# Varying a nanobody against a peptidase A2 domain-containing protein

The starting design was a 116-residue nanobody directed at a peptidase A2 domain-containing protein from Alphaproteobacteria. Every structure and binding outcome described here was computed rather than measured. Residues are numbered sequentially along each chain, not by an antibody scheme.

Target sequence: MRALTVLFAIVLSGCASQVLNSYVGKPVTEAMLDYGAPSNVIDLEDGRRAYQWTIHDTGTVAVPTTSTATVYGAGGTATAFGQSTSYVPYSETCVYTLTASQQGKAWIVDGFRKPRLACE

Starting nanobody: QVQLQESGGGLVQAGGSLRLSCVASGRLDDDYVMVWFRQAPGKERKFVAAIFEERIRYAESVKGRFTISRDNAKNTVHLQMNSLKPEDTAVYYCHSVNSITGDSYWGKGTQVTVSS

Computed backbone of the complex, before any changes:
């Protein structure tokens, strides 16, 4: 009998995944109270629903830039080091998904989709 | 279909108070999550407060200063805003979410301006 070695990689869940996981077992209205209307509600083939919130994150990120220069003088040459900062625009669209099962009138969160790493 | 209309905005000095109202034209019952958002010029819309049944949420920046309340008999949600700061200057939007269907509606907004 072959022993199946299952490596449990302790994947450090990102902050968004921890927040999404915190809704499991709660009514989906808890997320609506925190974030407002979902952007999308999808009925799944198995009778569950997916609730999605779309967040547009835009701004700039500082990118340090190192430069060097040769300085000439009476004693010879020297290297000067300079730093500057470039501001690079970014735009991210992040979709956060909770899945839910119906229990009576309420929809109870039973899972989530792990978001893209950039959205953690 | 629900139509939402905000009122009660205006100009107020820092430290003052305003009471916003959101009146719904359709039936607004216990099945709706009611949310206040605000949007400062050139910024994204930000969550302020929400109410569903007896459950209430506030943004950290407004806790202790703002109070959300609901009057189902009048199809109205209120936002009592105390100890106002210049940073509270924004257009305030009422938002409703049907907790059963997920259908949502936005009001047209009301301007709040807090002078220093």
């Amino acid at each position: 009998m072959r022993a199946l070695t299952v490596l449990f990689a302790i994947v450090l869940s990102g902050c968004a995944s921890q927040v999404l996981n915190s809704y499991v077992g709660k009514p989906v209205t808890e997320a609506m109270l925190d974030y407002g209307a979902p952007s999308n509600v999808i009925d799944l083939e198995d009778g569950r629903r997916a609730y999605q919130w779309t967040i547009h994150d835009t701004g700039t990120v500082a990118v340090p830039t190192t430069s060097t220069a040769t300085v000439y003088g009476a004693g010879g040459t020297a290297t000067a080091f300079g730093q500057s900062t470039s501001y690079v625009p970014y735009s991210e669209t992040c979709v956060y998904t909770l899945t839910a099962s119906q229990q009576g009138k309420a929809w109870i969160v039973d899972g989530f989709r792990k978001p893209r790493l950039a959205c953690e | 279909q629900v139509q939402l209309q905000e009122s009660g905005g205006g100009l107020v000095q820092a430290g003052g108070s305003l009471r916003l109202s959101c009146v719904a034209s359709g039936r607004l019952d216990d099945d709706y999550v009611m949310v206040w958002f605000r949007q400062a010029p050139g910024k994204e819309r930000k969550f302020v407060a929400a109410i569903f049944e007896e459950r209430i949420r506030y943004a950290e920046s407004v806790k202790g200063r703002f109070t959300i309340s609901r009057d189902n008999a009048k199809n109205t949600v209120h936002l009592q805003m105390n100890s106002l700061k210049p940073e509270d200057t924004a257009v305030y939007y009422c938002h409703s979410v049907n907790s059963i269907t997920g259908d949502s509606y936005w009001g047209k907004g009301t301007q709040v301006t807090v002078s220093s």

The nanobody sat against a short target helix. V33 of CDR1 and A50, F52, R55 and R57 of CDR2 surrounded target L33, with V33 also reaching target M32 and F52 target T29. R55 hydrogen-bonded to target T29 and formed a salt bridge with target E30, while R57 bridged to target E30 and D34. In CDR3, V97 rested on target A37, and I100 made a backbone hydrogen bond to target R49 and lay against target K105. That lysine also paired with D31 of CDR1.

Each variant was built on, and compared with, the best design so far, called the reference.

## 1. F52M + I100D

Applied to the starting nanobody, F52M + I100D was predicted to be roughly neutral for binding. In CDR2, methionine covered target T29 and L33 as phenylalanine had, consistent with one large hydrophobic side chain standing in for another. In CDR3, aspartate kept the backbone hydrogen bond to target R49 but no longer lay against target K105. The nanobody also lost D31's salt bridge to that lysine and R55's packing on target E30. The reference stayed as it was.

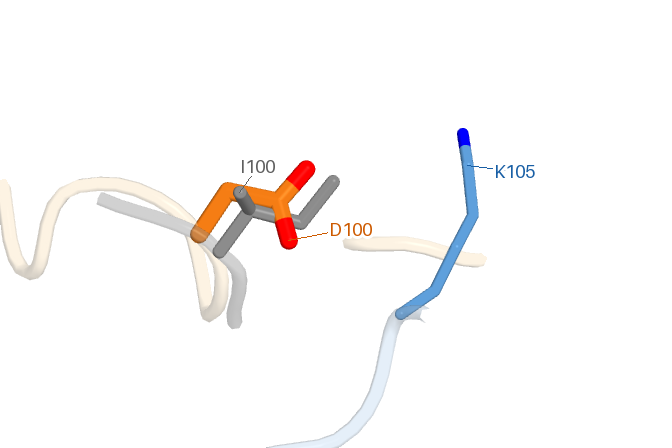
I100D near target K105, with the old side chain gray, the new one orange and target residues blue. Dashes in these pictures mark polar contacts in a single prediction; the discussion ignores those that don't recur across predictions.

## 2. I51T + I100E

Carrying I51T + I100E, the nanobody had weaker predicted binding than the reference, and the pair was dropped. I51 of CDR2 had only grazed target L33. Glutamate at position 100 might have been expected to suit target K105, but the variant had no reliable pose in which to check this. Either substitution could have been responsible.

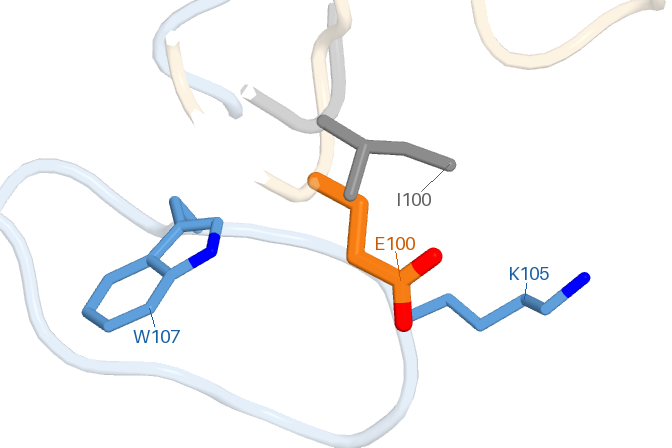
I100E with target K105 and W107.

## 3. A50V + I100Y

With A50V + I100Y, predicted affinity fell far below the reference. A50 had sat directly against target L33, where a branched valine may have lacked room, and tyrosine put a bulky ring where isoleucine had met target K105. The pose was too uncertain to confirm crowding at either site, and neither substitution was kept.

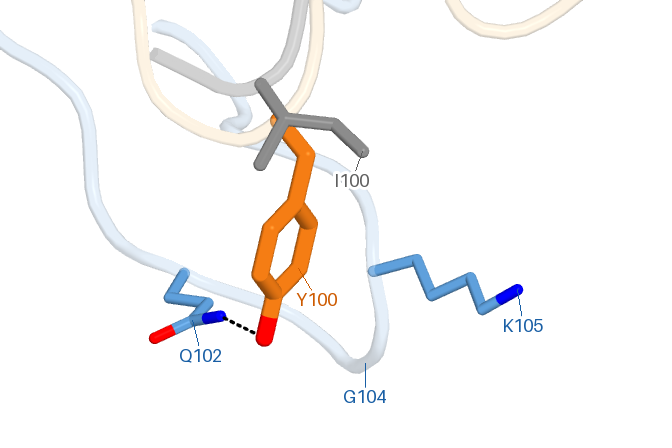
I100Y with target Q102, G104 and K105.

## 4. I51K + F52R

Taking the reference as the baseline, I51K + F52R lowered computed affinity sharply and was set aside. No dependable pose emerged. Both substitutions replaced hydrophobic CDR2 residues with positive ones, and at position 52 the charge would have faced target T29 and L33, neither of which could neutralize it.

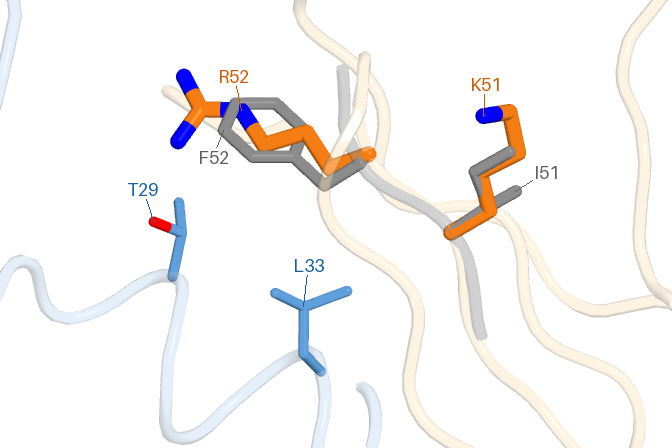
F52R and I51K near target T29 and L33, with the variant laid onto the earlier design's pose.

## 5. V33T + S104K

V33T + S104K was predicted to bind much more loosely than the reference, which therefore stood. Threonine resembles valine in shape but would have brought a hydroxyl against the nonpolar target M32 and L33. Lysine added length and charge where S104 of CDR3 had brushed target A37. Either could have been costly, but the variant could not be placed with confidence.

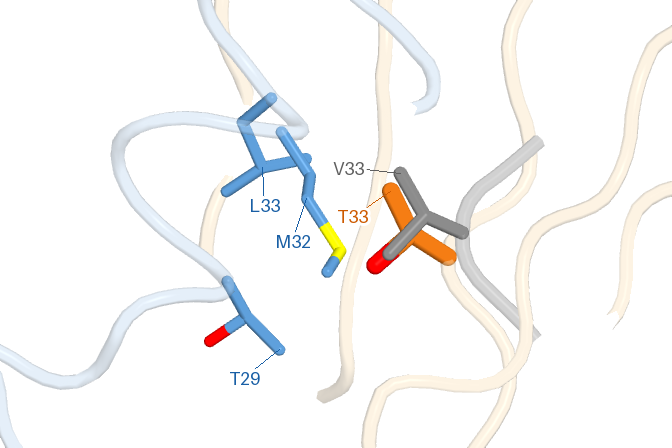
V33T with target T29, M32 and L33.

## 6. A50L + R57I

A50L + R57I greatly weakened modelled binding and was not retained. Isoleucine could not supply R57's salt bridges to target E30 and D34, and leucine demanded more space than A50 beside target L33. These explanations were inferred from the reference, since the variant lacked a trustworthy pose.

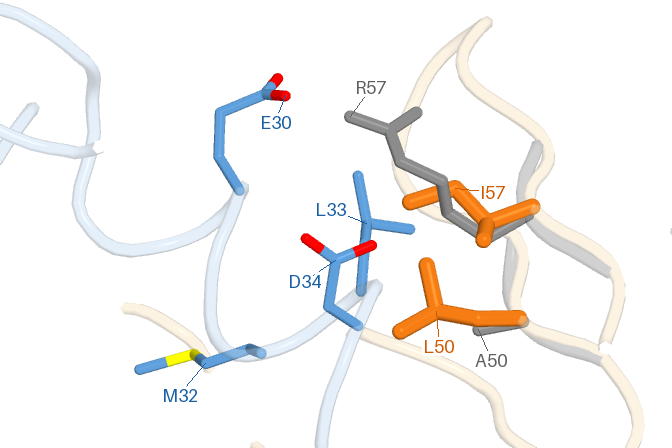
R57I and A50L near target E30, M32, L33 and D34, with the variant laid onto the earlier design's pose.

## 7. S99E + I100F

The CDR3 pair S99E + I100F was predicted to be highly detrimental to binding, and it was discarded. S99 had lightly touched target T29 and M32, which offered no countercharge for glutamate. Phenylalanine again put a ring at position 100, near target K105. With an uncertain pose and simultaneous substitutions, the ring could not be singled out.

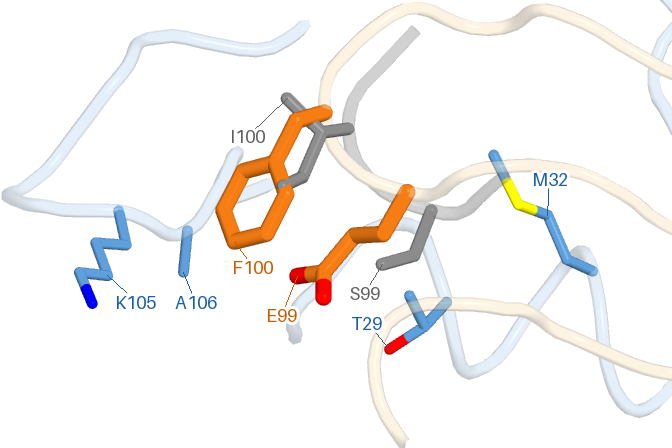
I100F and S99E with target T29, M32, K105 and A106.

## 8. R55K + S104A

Carrying R55K + S104A, the nanobody showed improved predicted binding and became the new reference. Lysine kept the salt bridge to target E30 and the packing on target L33, but gave up arginine's hydrogen bond to target T29 and its packing on E30. The nanobody's V33 now reached target T29, while alanine at position 104 skimmed target A37 as serine had. A positive charge on a long chain seemed sufficient at position 55, although the contacts did not reveal which substitution brought the gain.

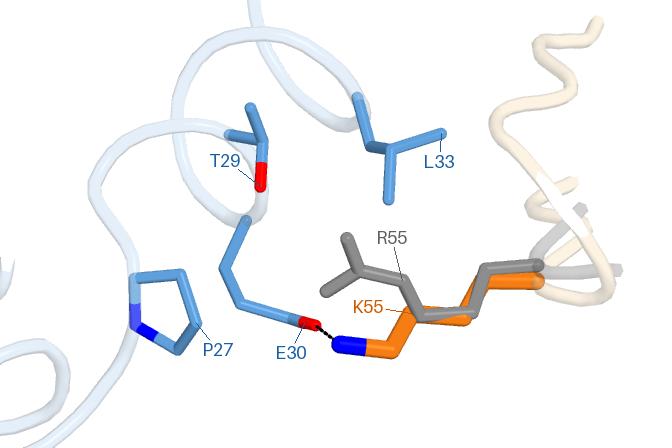
R55K with target P27, T29, E30 and L33.

## 9. F52I + T101S

With F52I + T101S, computed affinity dropped well below the new reference, and neither substitution was adopted. No convincing pose was found. Isoleucine is hydrophobic, but being short and branched it may not have spanned target T29 and L33 as phenylalanine and methionine had. T101 of CDR3 had met target V41 only marginally, though losing its methyl group could also have mattered.

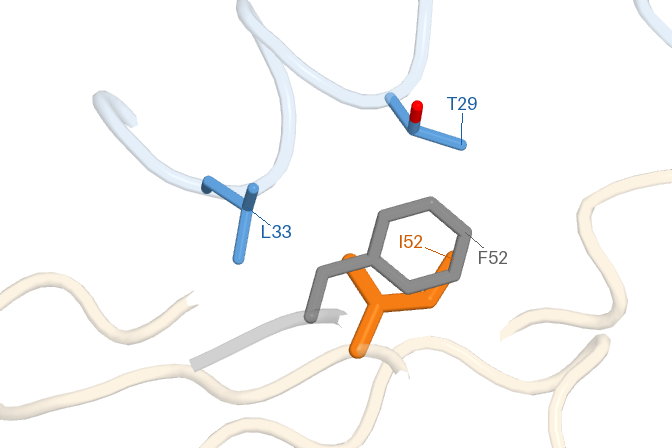
F52I with target T29 and L33.

## 10. V97S + A104W

Against the same baseline, V97S + A104W lowered predicted affinity steeply, so the reference was unchanged. V97 had rested on target M32 and A37, a nonpolar surface that serine would cover poorly. Tryptophan added considerable bulk at position 104, also near target A37. The pose was unreliable, leaving both explanations open.

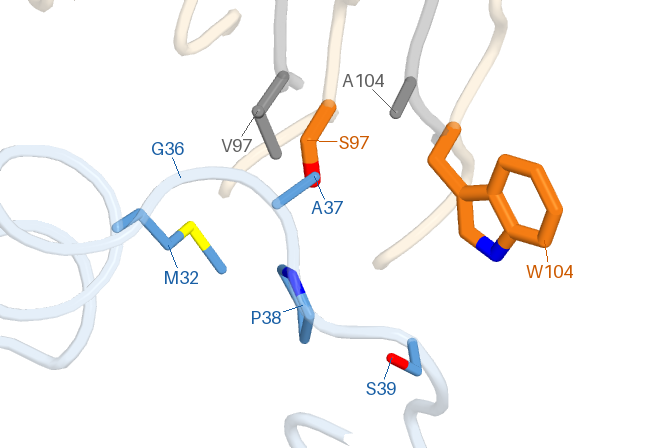
V97S and A104W with target M32, G36, A37, P38 and S39.

## 11. R57L

R57L was predicted to bind far more loosely than the reference and was rejected. Because it was made alone, the effect belonged to position 57. No reliable pose was obtained, but leucine, though chemically suited to target L33, could not pair with target E30 or D34. Losing those salt bridges was the likely cause.

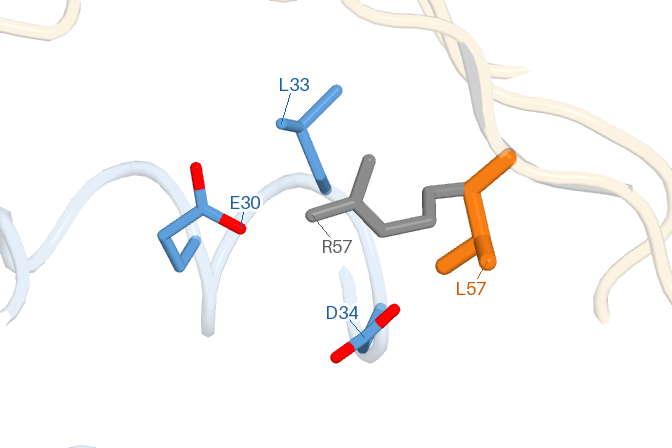
R57L near target E30, L33 and D34, with the variant laid onto the earlier design's pose.

## 12. G102A

G102A greatly strengthened modelled binding and gave a new reference. Glycine at this CDR3 position had grazed target P38 and V41, and alanine only brushed V41, so the contacts did not explain the gain. Alanine restricts the backbone more than glycine does and may have steadied the loop in a favorable shape.

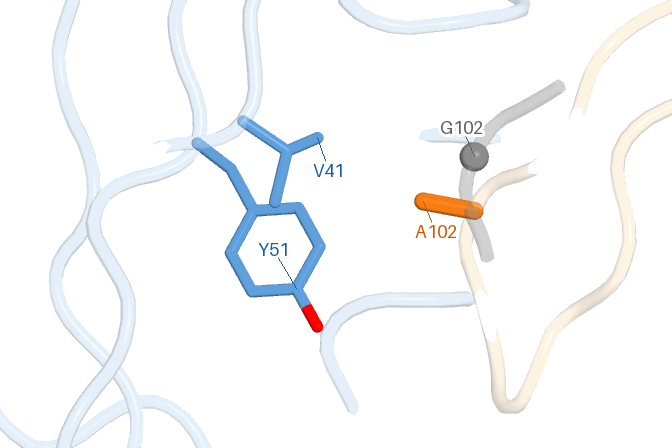
G102A with target V41 and Y51.

## 13. L28I + V35L

Applied to this reference, L28I + V35L was predicted to benefit binding, and both CDR1 substitutions were carried forward. Position 28 made no lasting target contact before or after. At position 35, the longer leucine settled onto target G36, which valine had scarcely reached, while the nanobody's F37 lost its contact there. Glycine leaves its backbone exposed, so a longer side chain plausibly covered it better, but a contribution from L28I could not be excluded.

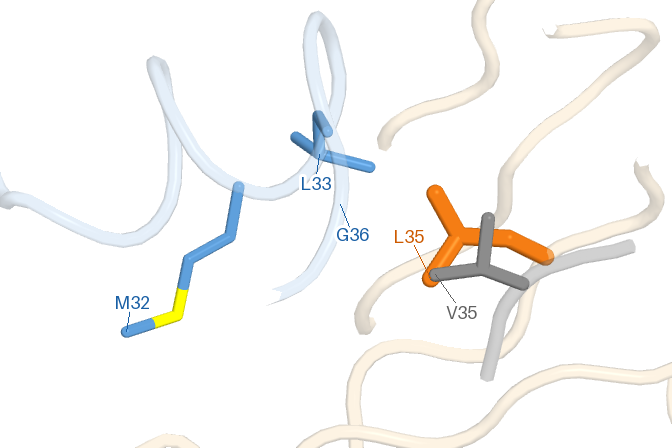
V35L with target M32, L33 and G36.

## 14. A50I + F52W

Carrying A50I + F52W, the nanobody was severely impaired in predicted binding, and the reference was retained. Both substitutions enlarged side chains that already met target L33. Overcrowding was a reasonable inference, in line with the earlier enlargements of A50, although there was no firm pose to demonstrate it.

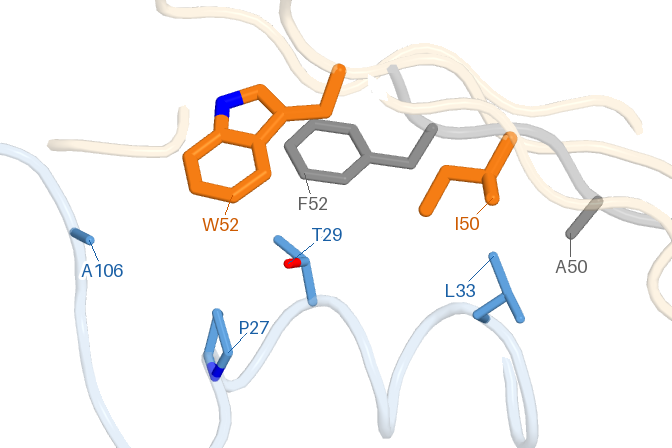
F52W and A50I with target P27, T29, L33 and A106.

## 15. L35V + R57K

With L35V + R57K, modelled affinity was much lower than that of the reference, and the pair was dropped. Valine only skimmed target M32 and G36. Lysine kept contact with target L33 and the salt bridge to target D34, but lost the bridge to target E30; K55 also stopped packing on E30. New packing of H95 on target A37 and A102 on target V41 did not compensate. Arginine's broad guanidinium group probably suited the neighboring acids better than lysine's single amine, though the reversion at position 35 may have shared the blame.

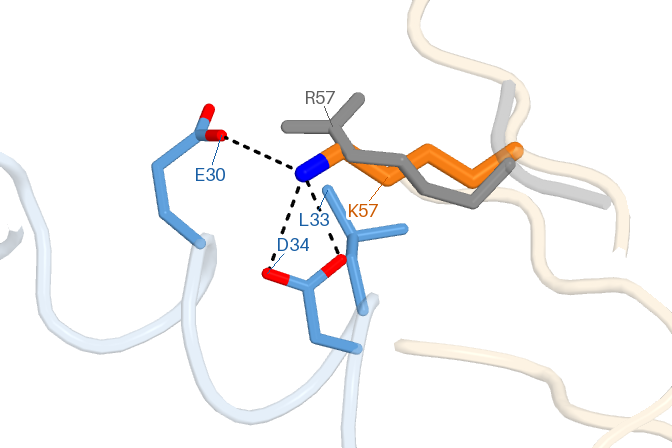
R57K with target E30, L33 and D34.

## 16. A102V

With the reference as the baseline, A102V kept predicted affinity at about the same level, so alanine stayed. Valine packed against target P38 and V41, which alanine had touched only lightly, along with target M32 and Y51. Meanwhile, the nanobody's V33 lost contact with target T29. The extra bulk brought no net gain, consistent with the idea that replacing the flexible glycine mattered more than filling space.

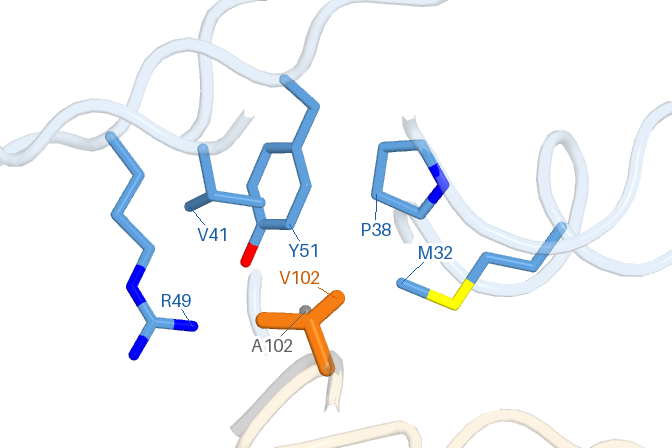
A102V with target M32, P38, V41, R49 and Y51.

## 17. L35A + F52A

L35A + F52A was predicted to be much looser than the reference and was not kept. Alanine at position 35 made no steady target contact, and the nanobody's F37 returned to target G36. Alanine at position 52 still met target L33 but no longer reached target T29. Both truncations removed hydrophobic surface from the interface, which probably accounted for the loss.

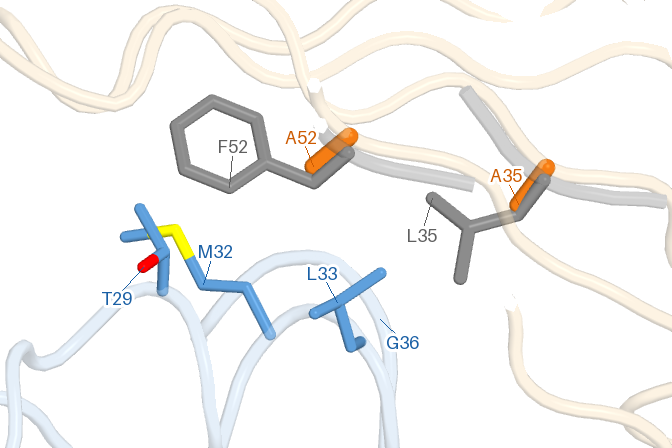
F52A and L35A with target T29, M32, L33 and G36.

## 18. L35Q + R57F

L35Q + R57F sharply weakened computed binding and was discarded. Glutamine replaced the nonpolar cover over target G36 with a polar amide, and phenylalanine removed the charge facing target E30 and D34. The pose was uncertain, but the result agreed with every other replacement of R57.

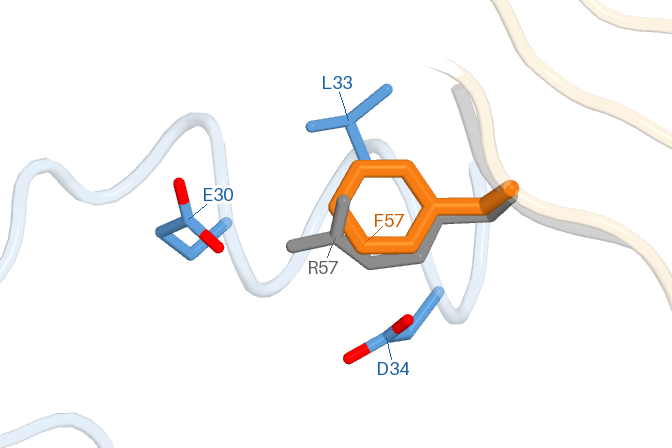
R57F near target E30, L33 and D34, with the variant laid onto the earlier design's pose.

## The final design and what the target favors

The best design was variant 13, which differed from the start by L28I + V35L + R55K + G102A + S104A. It was predicted to bind far better than the starting nanobody, with a confidently modelled interface.

Final nanobody: QVQLQESGGGLVQAGGSLRLSCVASGRIDDDYVMLWFRQAPGKERKFVAAIFEEKIRYAESVKGRFTISRDNAKNTVHLQMNSLKPEDTAVYYCHSVNSITADAYWGKGTQVTVSS

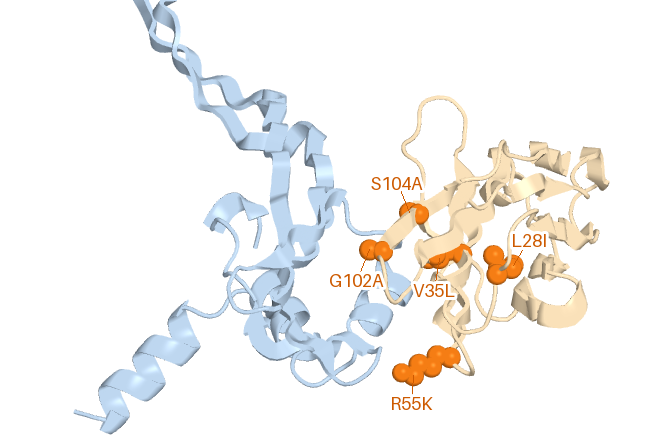
The whole final complex, with the target pale blue, the nanobody pale orange and side chains that differ from the start as orange spheres.

The predictions favored a fitted hydrophobic surface around target L33 and its neighbors T29 and M32. The nanobody supplied this with V33, a small A50 and F52, where methionine also appeared tolerable. L35 extended the cover to target G36, and V97 to target M32 and A37. Beside this patch, target E30 and D34 called for positive charge: lysine or arginine at nanobody position 55, and arginine specifically at position 57.

In CDR3, the models preferred alanine to glycine at position 102, with valine about as good as alanine, and were compatible with alanine or serine at position 104. The final interface was completed by H95 hydrogen-bonding to the backbone of target A37, the I100 backbone bonding to target R49, and D31 and I100 meeting target K105.

The clearest thing to avoid, according to the predictions, was removing the charge of R57. Enlarging A50, putting rings at position 100, shortening L35 or F52, and introducing polar groups into the hydrophobic patch also accompanied large predicted losses. Those substitutions were tested only in pairs, so their individual costs remained uncertain.